Student: How does the starting design, a 92-residue minibinder, sit on its target, a phage protein from Clostridia?

Target: MNIVDVFTKSITNDEIEHKYEYRITKSNIEIYNYGVNNDVQSYGIEIERKDILNGKTINLERDSVYNISPHRHKVQQLTKLLYDNEVSPINAIEILGDYVDEYIIDFDNVLKEISIG

Starting design: NEYENMSIEELLKRLAKEFNEFARRHKEKSKSIDRLIEKVMKGLKNGEVESEEYKEKLKKLLVAIQVFRQRPPPEGSKKIMEIIRELEKFLE

Modelled complex:
Amino acid sequence: MNIVDVFTKSITNDEIEHKYEYRITKSNIEIYNYGVNNDVQSYGIEIERKDILNGKTINLERDSVYNISPHRHKVQQLTKLLYDNEVSPINAIEILGDYVDEYIIDFDNVLKEISIG
Amino acid sequence: NEYENMSIEELLKRLAKEFNEFARRHKEKSKSIDRLIEKVMKGLKNGEVESEEYKEKLKKLLVAIQVFRQRPPPEGSKKIMEIIRELEKFLE
Repeated sequence: MNIVDVFTKSITNDEIEHKYEYRITKSNIEIYNYGVNNDVQSYGIEIERKDILNGKTINLERDSVYNISPHRHKVQQLTKLLYDNEVSPINAIEILGDYVDEYIIDFDNVLKEISIG
Repeated sequence: NEYENMSIEELLKRLAKEFNEFARRHKEKSKSIDRLIEKVMKGLKNGEVESEEYKEKLKKLLVAIQVFRQRPPPEGSKKIMEIIRELEKFLE
């Protein structure tokens, strides 16, 4: 698994810096299809928020959703949604749920394009 | 393995059970997979197993479950994969 993009935003409230980091991940997953294992590239999101006071990290939240879609552009759109709305790790998982569910079938479509002869 | 002699109906019922337990354990739900399970079970009861349309729905279900079980945290379910391998035999 590799991180292929990172988007960082900081917001300071009452001397506390909230540093958000949204990372697009790239993974190789194996899917058994018609008697063979196929390697499929998939994309996911890692979300991190650090709260920093006087140069010290006083809180850290981290969560992730891997293997959202085989299509990078769909995951880029989701990452932009999280970034633009300053979505925390806890809230990101709830927001992403319906998109993850919608995109899961894309993997079958990619496998149809992979011909095994 | 314990699934090798099961009918397609028994395999699908067991797959649905194992998927629901996996989803519950990870506190995740998939409306798309639940709908696919329902459609595949309905087609079986309607005698549609040999049609290409049914086989396509079954294939989509098997692929979707494989992707779902590799989501966070990444872990494999041995039982789910054993059931999927047996169900693949009914696609060709």

Tutor: The structures and binding effects here are all computed, not measured. Binder helix 3 lies across target I31, I104 and F107. The start of helix 2 meets target D101, while helix 4 rests against target Y32 to Y34.

Student: What does A64Q+E88N do?

Tutor: Binder A64 touches target I104, while binder E88 contacts target Y32 and N33 and hydrogen-bonds to Y34's backbone. The variant is predicted to bind far worse. It has no reliable pose, and this pair alone cannot apportion blame.

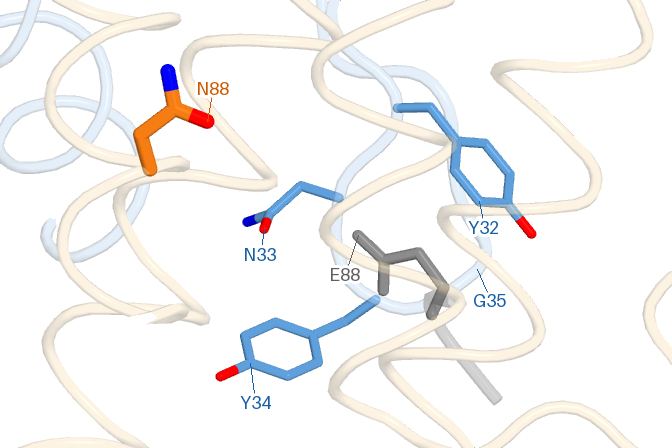
E88N overlaid on the earlier pose near target Y32 to G35, with the old side chain gray, the new orange and target residues blue. Dashes in these pictures mark polar contacts in a single prediction; some don't hold up in repeat predictions, and the text doesn't count them.

Student: And E56K+V63I?

Tutor: Binder E56 forms a salt bridge with target K112, and binder V63 nestles among target I31, F107, D108 and L111. This pair underperforms in silico. The pose shifts, K56 has no stable partner and I63 only grazes its patch. Charge reversal or extra bulk could be responsible.

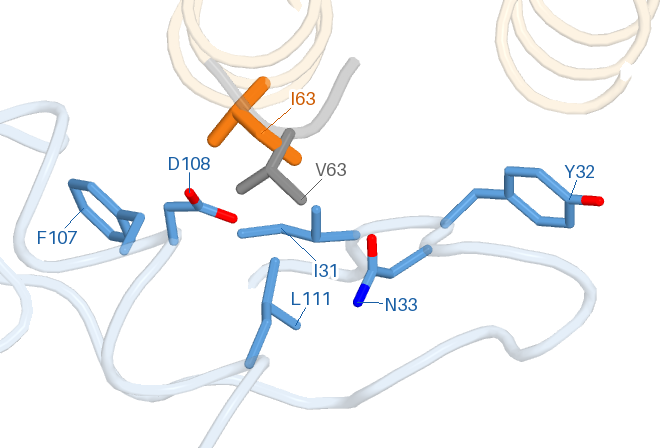
V63I among target I31, F107, D108 and L111.

Student: What about K59F?

Tutor: Binder K59 hydrogen-bonds to target N33 and leans on Y34. A much weaker binder is expected. The phenylalanine lies against target D108 instead, and some hydrogen bonds to target D101 and N67 vanish. A rigid, nonpolar ring probably suits these polar neighbours poorly.

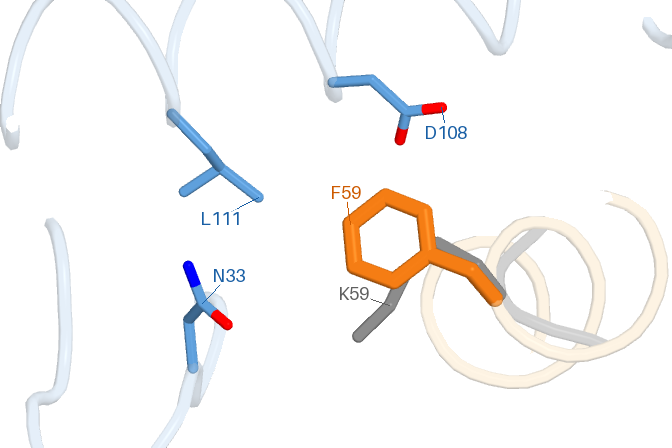
K59F near target N33, D108 and L111, with the old binder overlaid on the new pose.

Student: How does Q66W+R71Y fare?

Tutor: Binder Q66 and R71 hydrogen-bond to the target backbone at Y32 and N67, respectively. Predicted binding is far worse, with no dependable pose. The aromatic rings may be unable to reproduce those bonds.

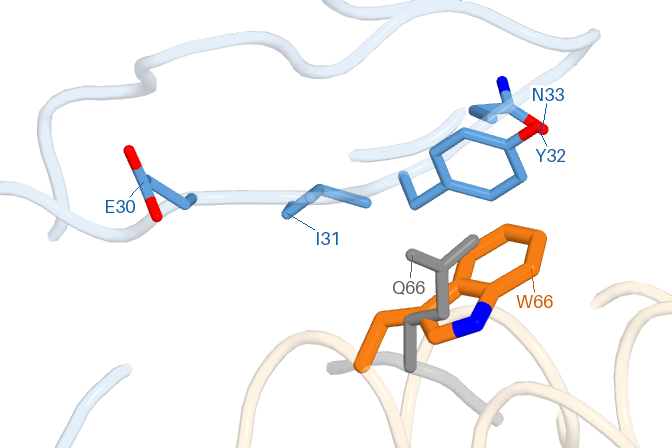
Q66W beside target E30 to N33.

Student: And E88N alone?

Tutor: It replaces the glutamate lying along target Y32 to Y34, and it underperforms in silico. N88 holds no lasting contact and the binder shifts, suggesting that asparagine cannot maintain this anchor.

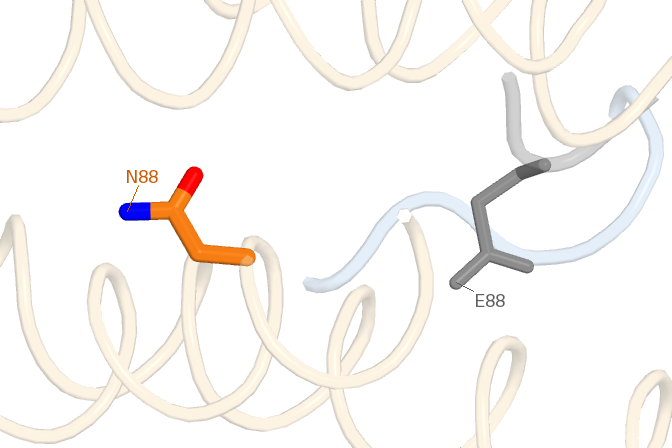
E88N, with the old binder overlaid on the new pose.

Student: What about R69A+E88R?

Tutor: Binder R69 has no regular target partner, whereas E88 holds that same stretch. Predicted binding is essentially unchanged. R88 still touches target Y32, so a long side chain may serve without negative charge, though R69A could mask a cost.

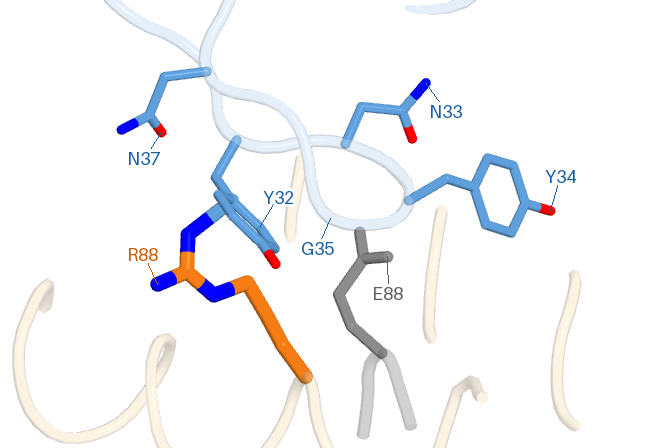
E88R near target Y32 to G35 and N37.

Student: What does P72N do?

Tutor: Binder P72, in the loop after helix 3, rests on target Y66. The variant is predicted to bind far better and becomes the current lead. N72 makes no persistent contact, but binder R71 gains a hydrogen bond to the backbone of target I68. Removing the rigid proline may let its neighbour settle in.

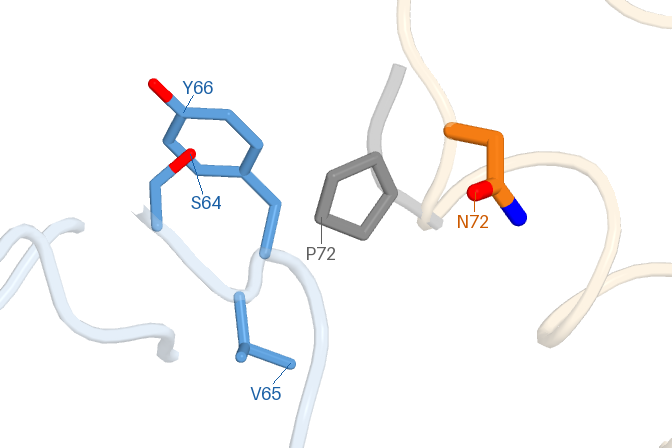
P72N beside target S64, V65 and Y66.

Student: And R71L+E88L on that lead?

Tutor: Binder R71 bonds to the backbone of target N67, I68 and V100, and binder E88 to that of target Y34. The variant underperforms heavily in silico. No trustworthy pose emerges, plausibly because leucine side chains cannot hydrogen-bond.

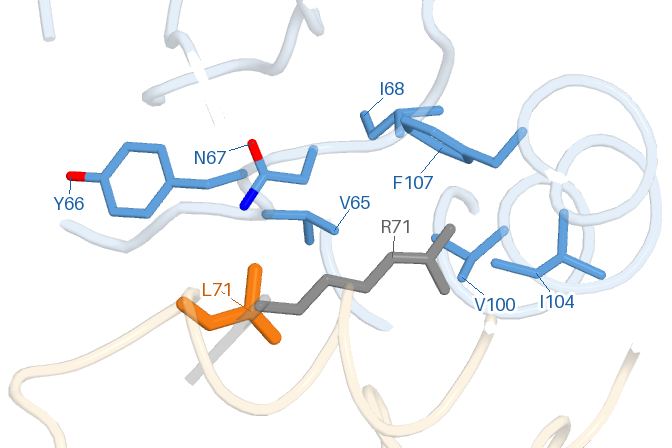
R71L among target N67, I68, V100 and I104.

Student: What about A64Q by itself?

Tutor: Binder A64 sits against target I104. With glutamine, a weaker binder is expected. Q64 adds a hydrogen bond to target D108, but binder S32 loses bonds to target D101. The larger residue may prop that neighbouring contact open.

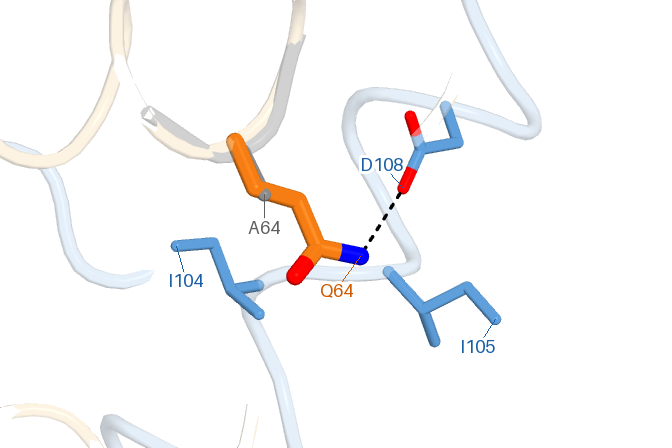
A64Q near target I104, I105 and D108.

Student: How does K59S+K60A compare?

Tutor: Binder K59 now touches target Y34 and forms a salt bridge with D108. Binder K60 contacts target I105 and D108, near the similarly charged K112. The pair outperforms the current lead in silico and is carried forward with P72N. S59 hydrogen-bonds to target N33 and D108, and A60 still touches D108. A closer fit or reduced repulsion may help, but neither substitution is isolated.

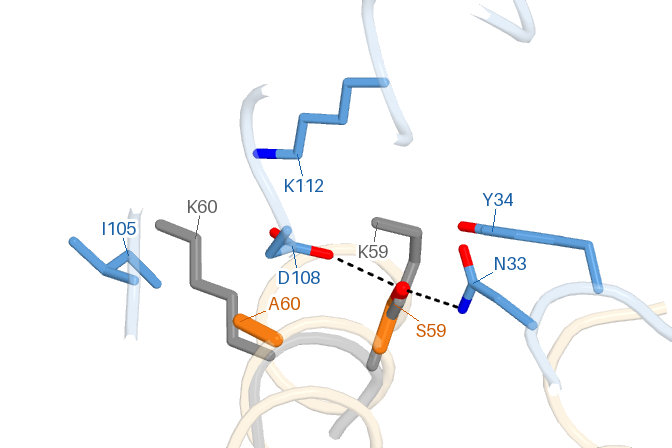
K59S+K60A near target N33, Y34, I105, D108 and K112.

Student: And S32R?

Tutor: Binder S32 hydrogen-bonds to both the side chain and backbone of target D101. Arginine is predicted to bind worse. It reaches target I104 but bonds to D101 only through its own backbone. Serine's geometry apparently matters more than complementary charge.

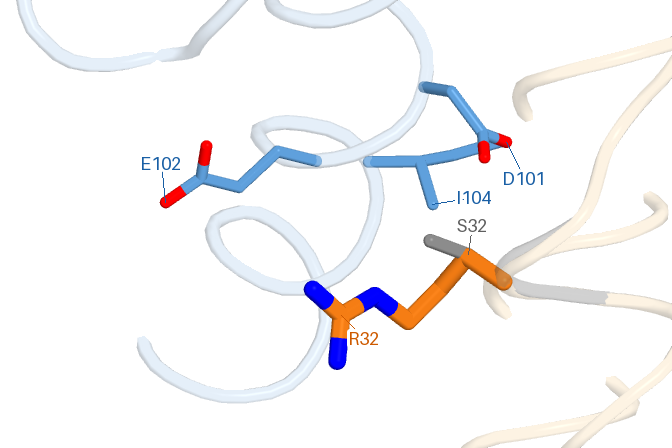
S32R beside target D101, E102 and I104.

Student: What happens with S30D?

Tutor: Binder S30, just before helix 2, also hydrogen-bonds to target D101. Expected binding is much weaker. D30 finds no partner, and binder K31 and S32 lose bonds to D101, probably because the carboxylates repel.

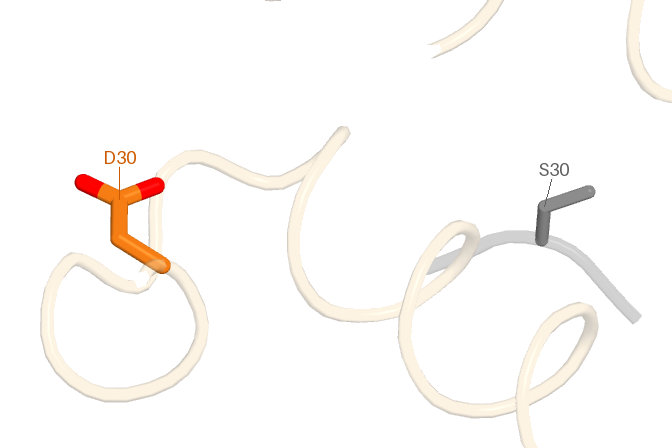
S30D, with the old binder overlaid on the new pose.

Student: And R71K?

Tutor: Binder R71 links the target backbone at N67, I68 and V100. Lysine underperforms by a wide margin in silico, merely brushing that site. It keeps the charge, so the likely loss is arginine's broad guanidinium group, which donates hydrogen bonds in several directions.

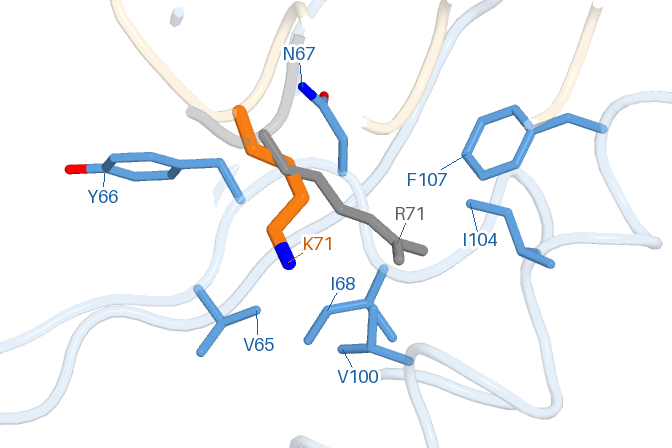
R71K among target V65 to I68 and V100.

Student: What about I33A+K55G?

Tutor: Binder I33, in helix 2, contacts target I104, while binder K55 skims target Y34. The variant is predicted to bind far worse. A33 no longer reaches I104, and G55 remains peripheral. Lost hydrophobic packing could explain this, as could glycine loosening helix 3.

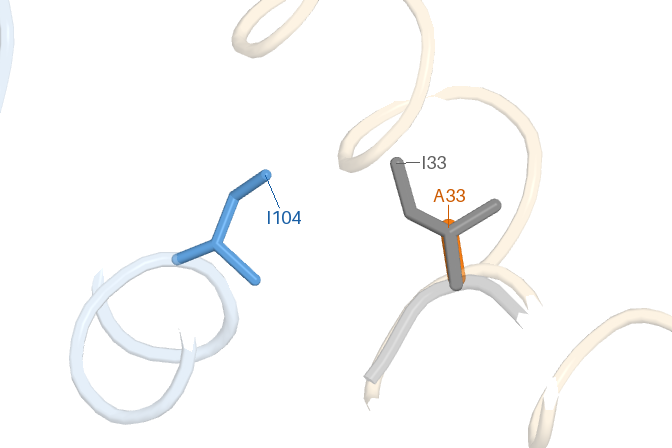
I33A beside target I104.

Student: And K55L?

Tutor: Binder K55 has only that glancing contact with target Y34. The variant performs about the same in silico, so the current lead stays. Leucine is equally marginal, suggesting this side chain contributes little.

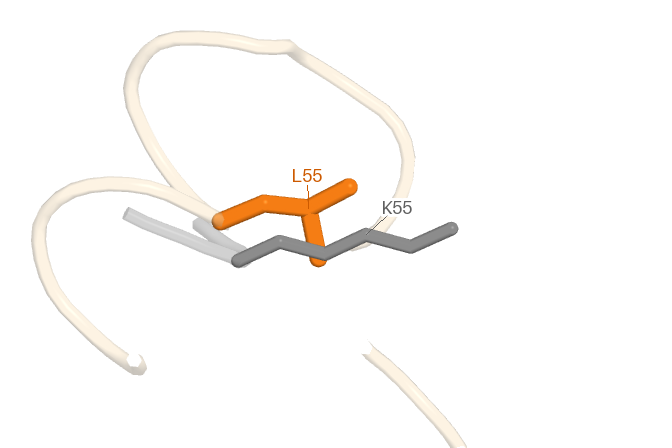
K55L in close-up.

Student: How does S32K fare?

Tutor: It removes the serine holding target D101, and a much weaker binder is expected. K32 makes no lasting contact, and the pose shifts, bringing binder M41 onto target Y32 and N33. As with arginine, a long cation seems a poor replacement for the small hydroxyl.

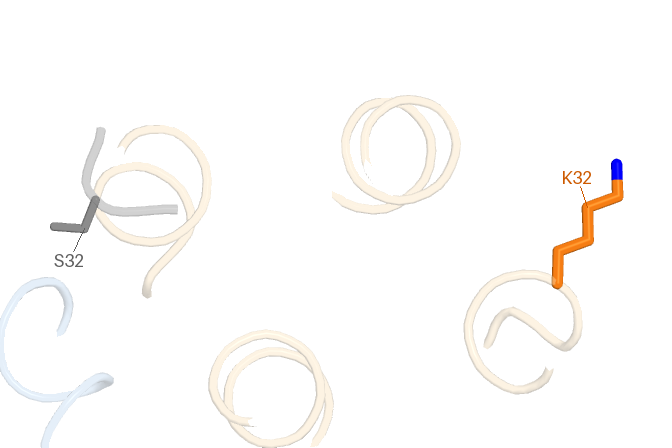
S32K, with the old binder overlaid on the new pose.

Student: What does A60H do?

Tutor: Binder A60 lies against target D108. Histidine underperforms in silico. It adds contact with target I105, but binder S59 loses its bond to D108, perhaps through crowding.

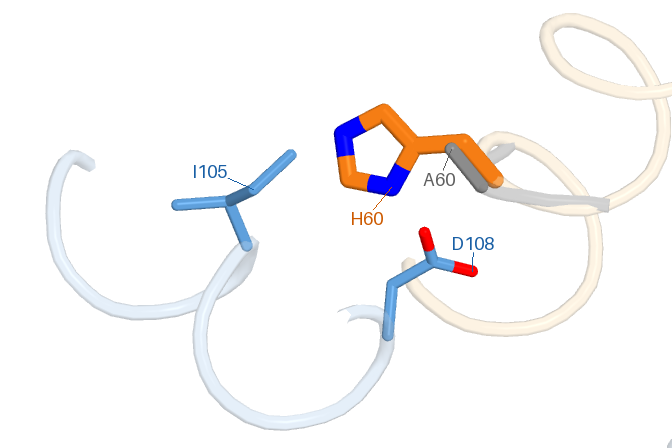
A60H beside target I105 and D108.

Student: And N5G+S77F?

Tutor: Both are binder loop residues without stable target contacts. Predicted binding is far worse. The pose changes, with F77's backbone bonding to target D101 while binder S30 to S32 lose bonds there. The altered loop may favor a competing arrangement, though N5G's part is unknown.

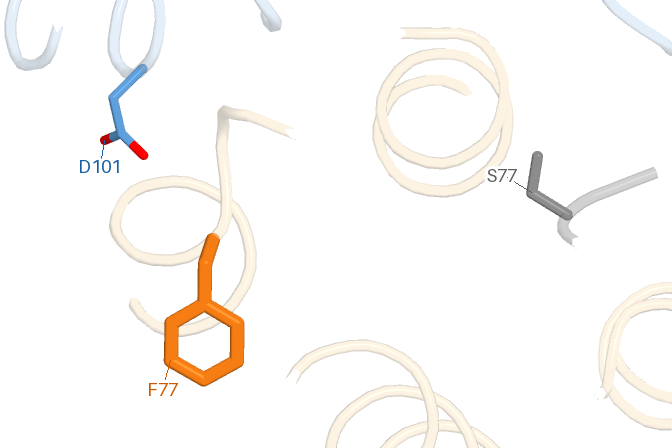
S77F near target D101, with the old binder overlaid on the new pose.

Student: What about V67Y+E88D?

Tutor: Binder V67 sits on target I104 and F107, and binder E88 bonds to the backbone of target Y34 and G35. This variant greatly underperforms in silico. D88 keeps those bonds, and Y67 additionally reaches target N67 and V100, but binder S59, A60 and V63 lose contacts. Tyrosine may wedge helix 3 away, although the substitutions cannot be separated.

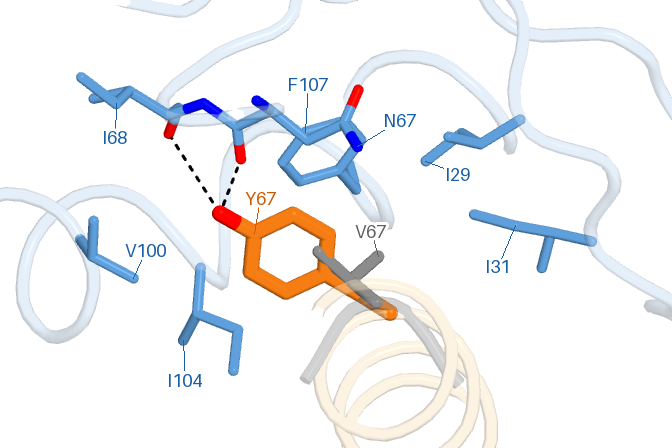
V67Y among target N67, V100, I104 and F107.

Student: Which design is best overall?

Tutor: The one carrying K59S+K60A+P72N, which is predicted to bind far better than the start, with a confidently modelled interface.

Final design: NEYENMSIEELLKRLAKEFNEFARRHKEKSKSIDRLIEKVMKGLKNGEVESEEYKEKLSALLVAIQVFRQRNPPEGSKKIMEIIRELEKFLE

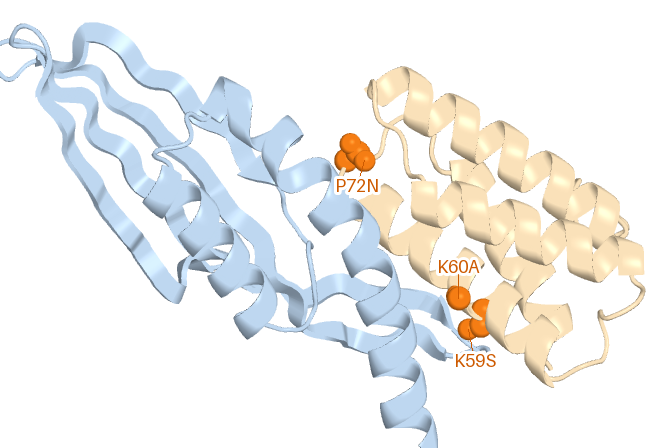
The final complex, with the target pale blue, the binder pale orange and K59S+K60A+P72N as orange spheres.

Student: So what does this target want from a binder?

Tutor: The predictions favor a hydrophobic centre, with binder I33, V63, A64 and V67 covering target I31, I104, F107 and L111. Hydrogen bonds surround it: binder serines 30 and 32 hold target D101, while binder Q66, Q70, E88 and notably R71 engage the target backbone. They also favor asparagine over proline at binder position 72, and the small serine and alanine pair at 59 and 60.

On the binder, they argue against negative charge at 30, long cations at 32, rings at 59 or 60, extra bulk at 64, asparagine at 88 and even lysine at 71. A new contact seems worth little if it disturbs the hydrogen bonds around it.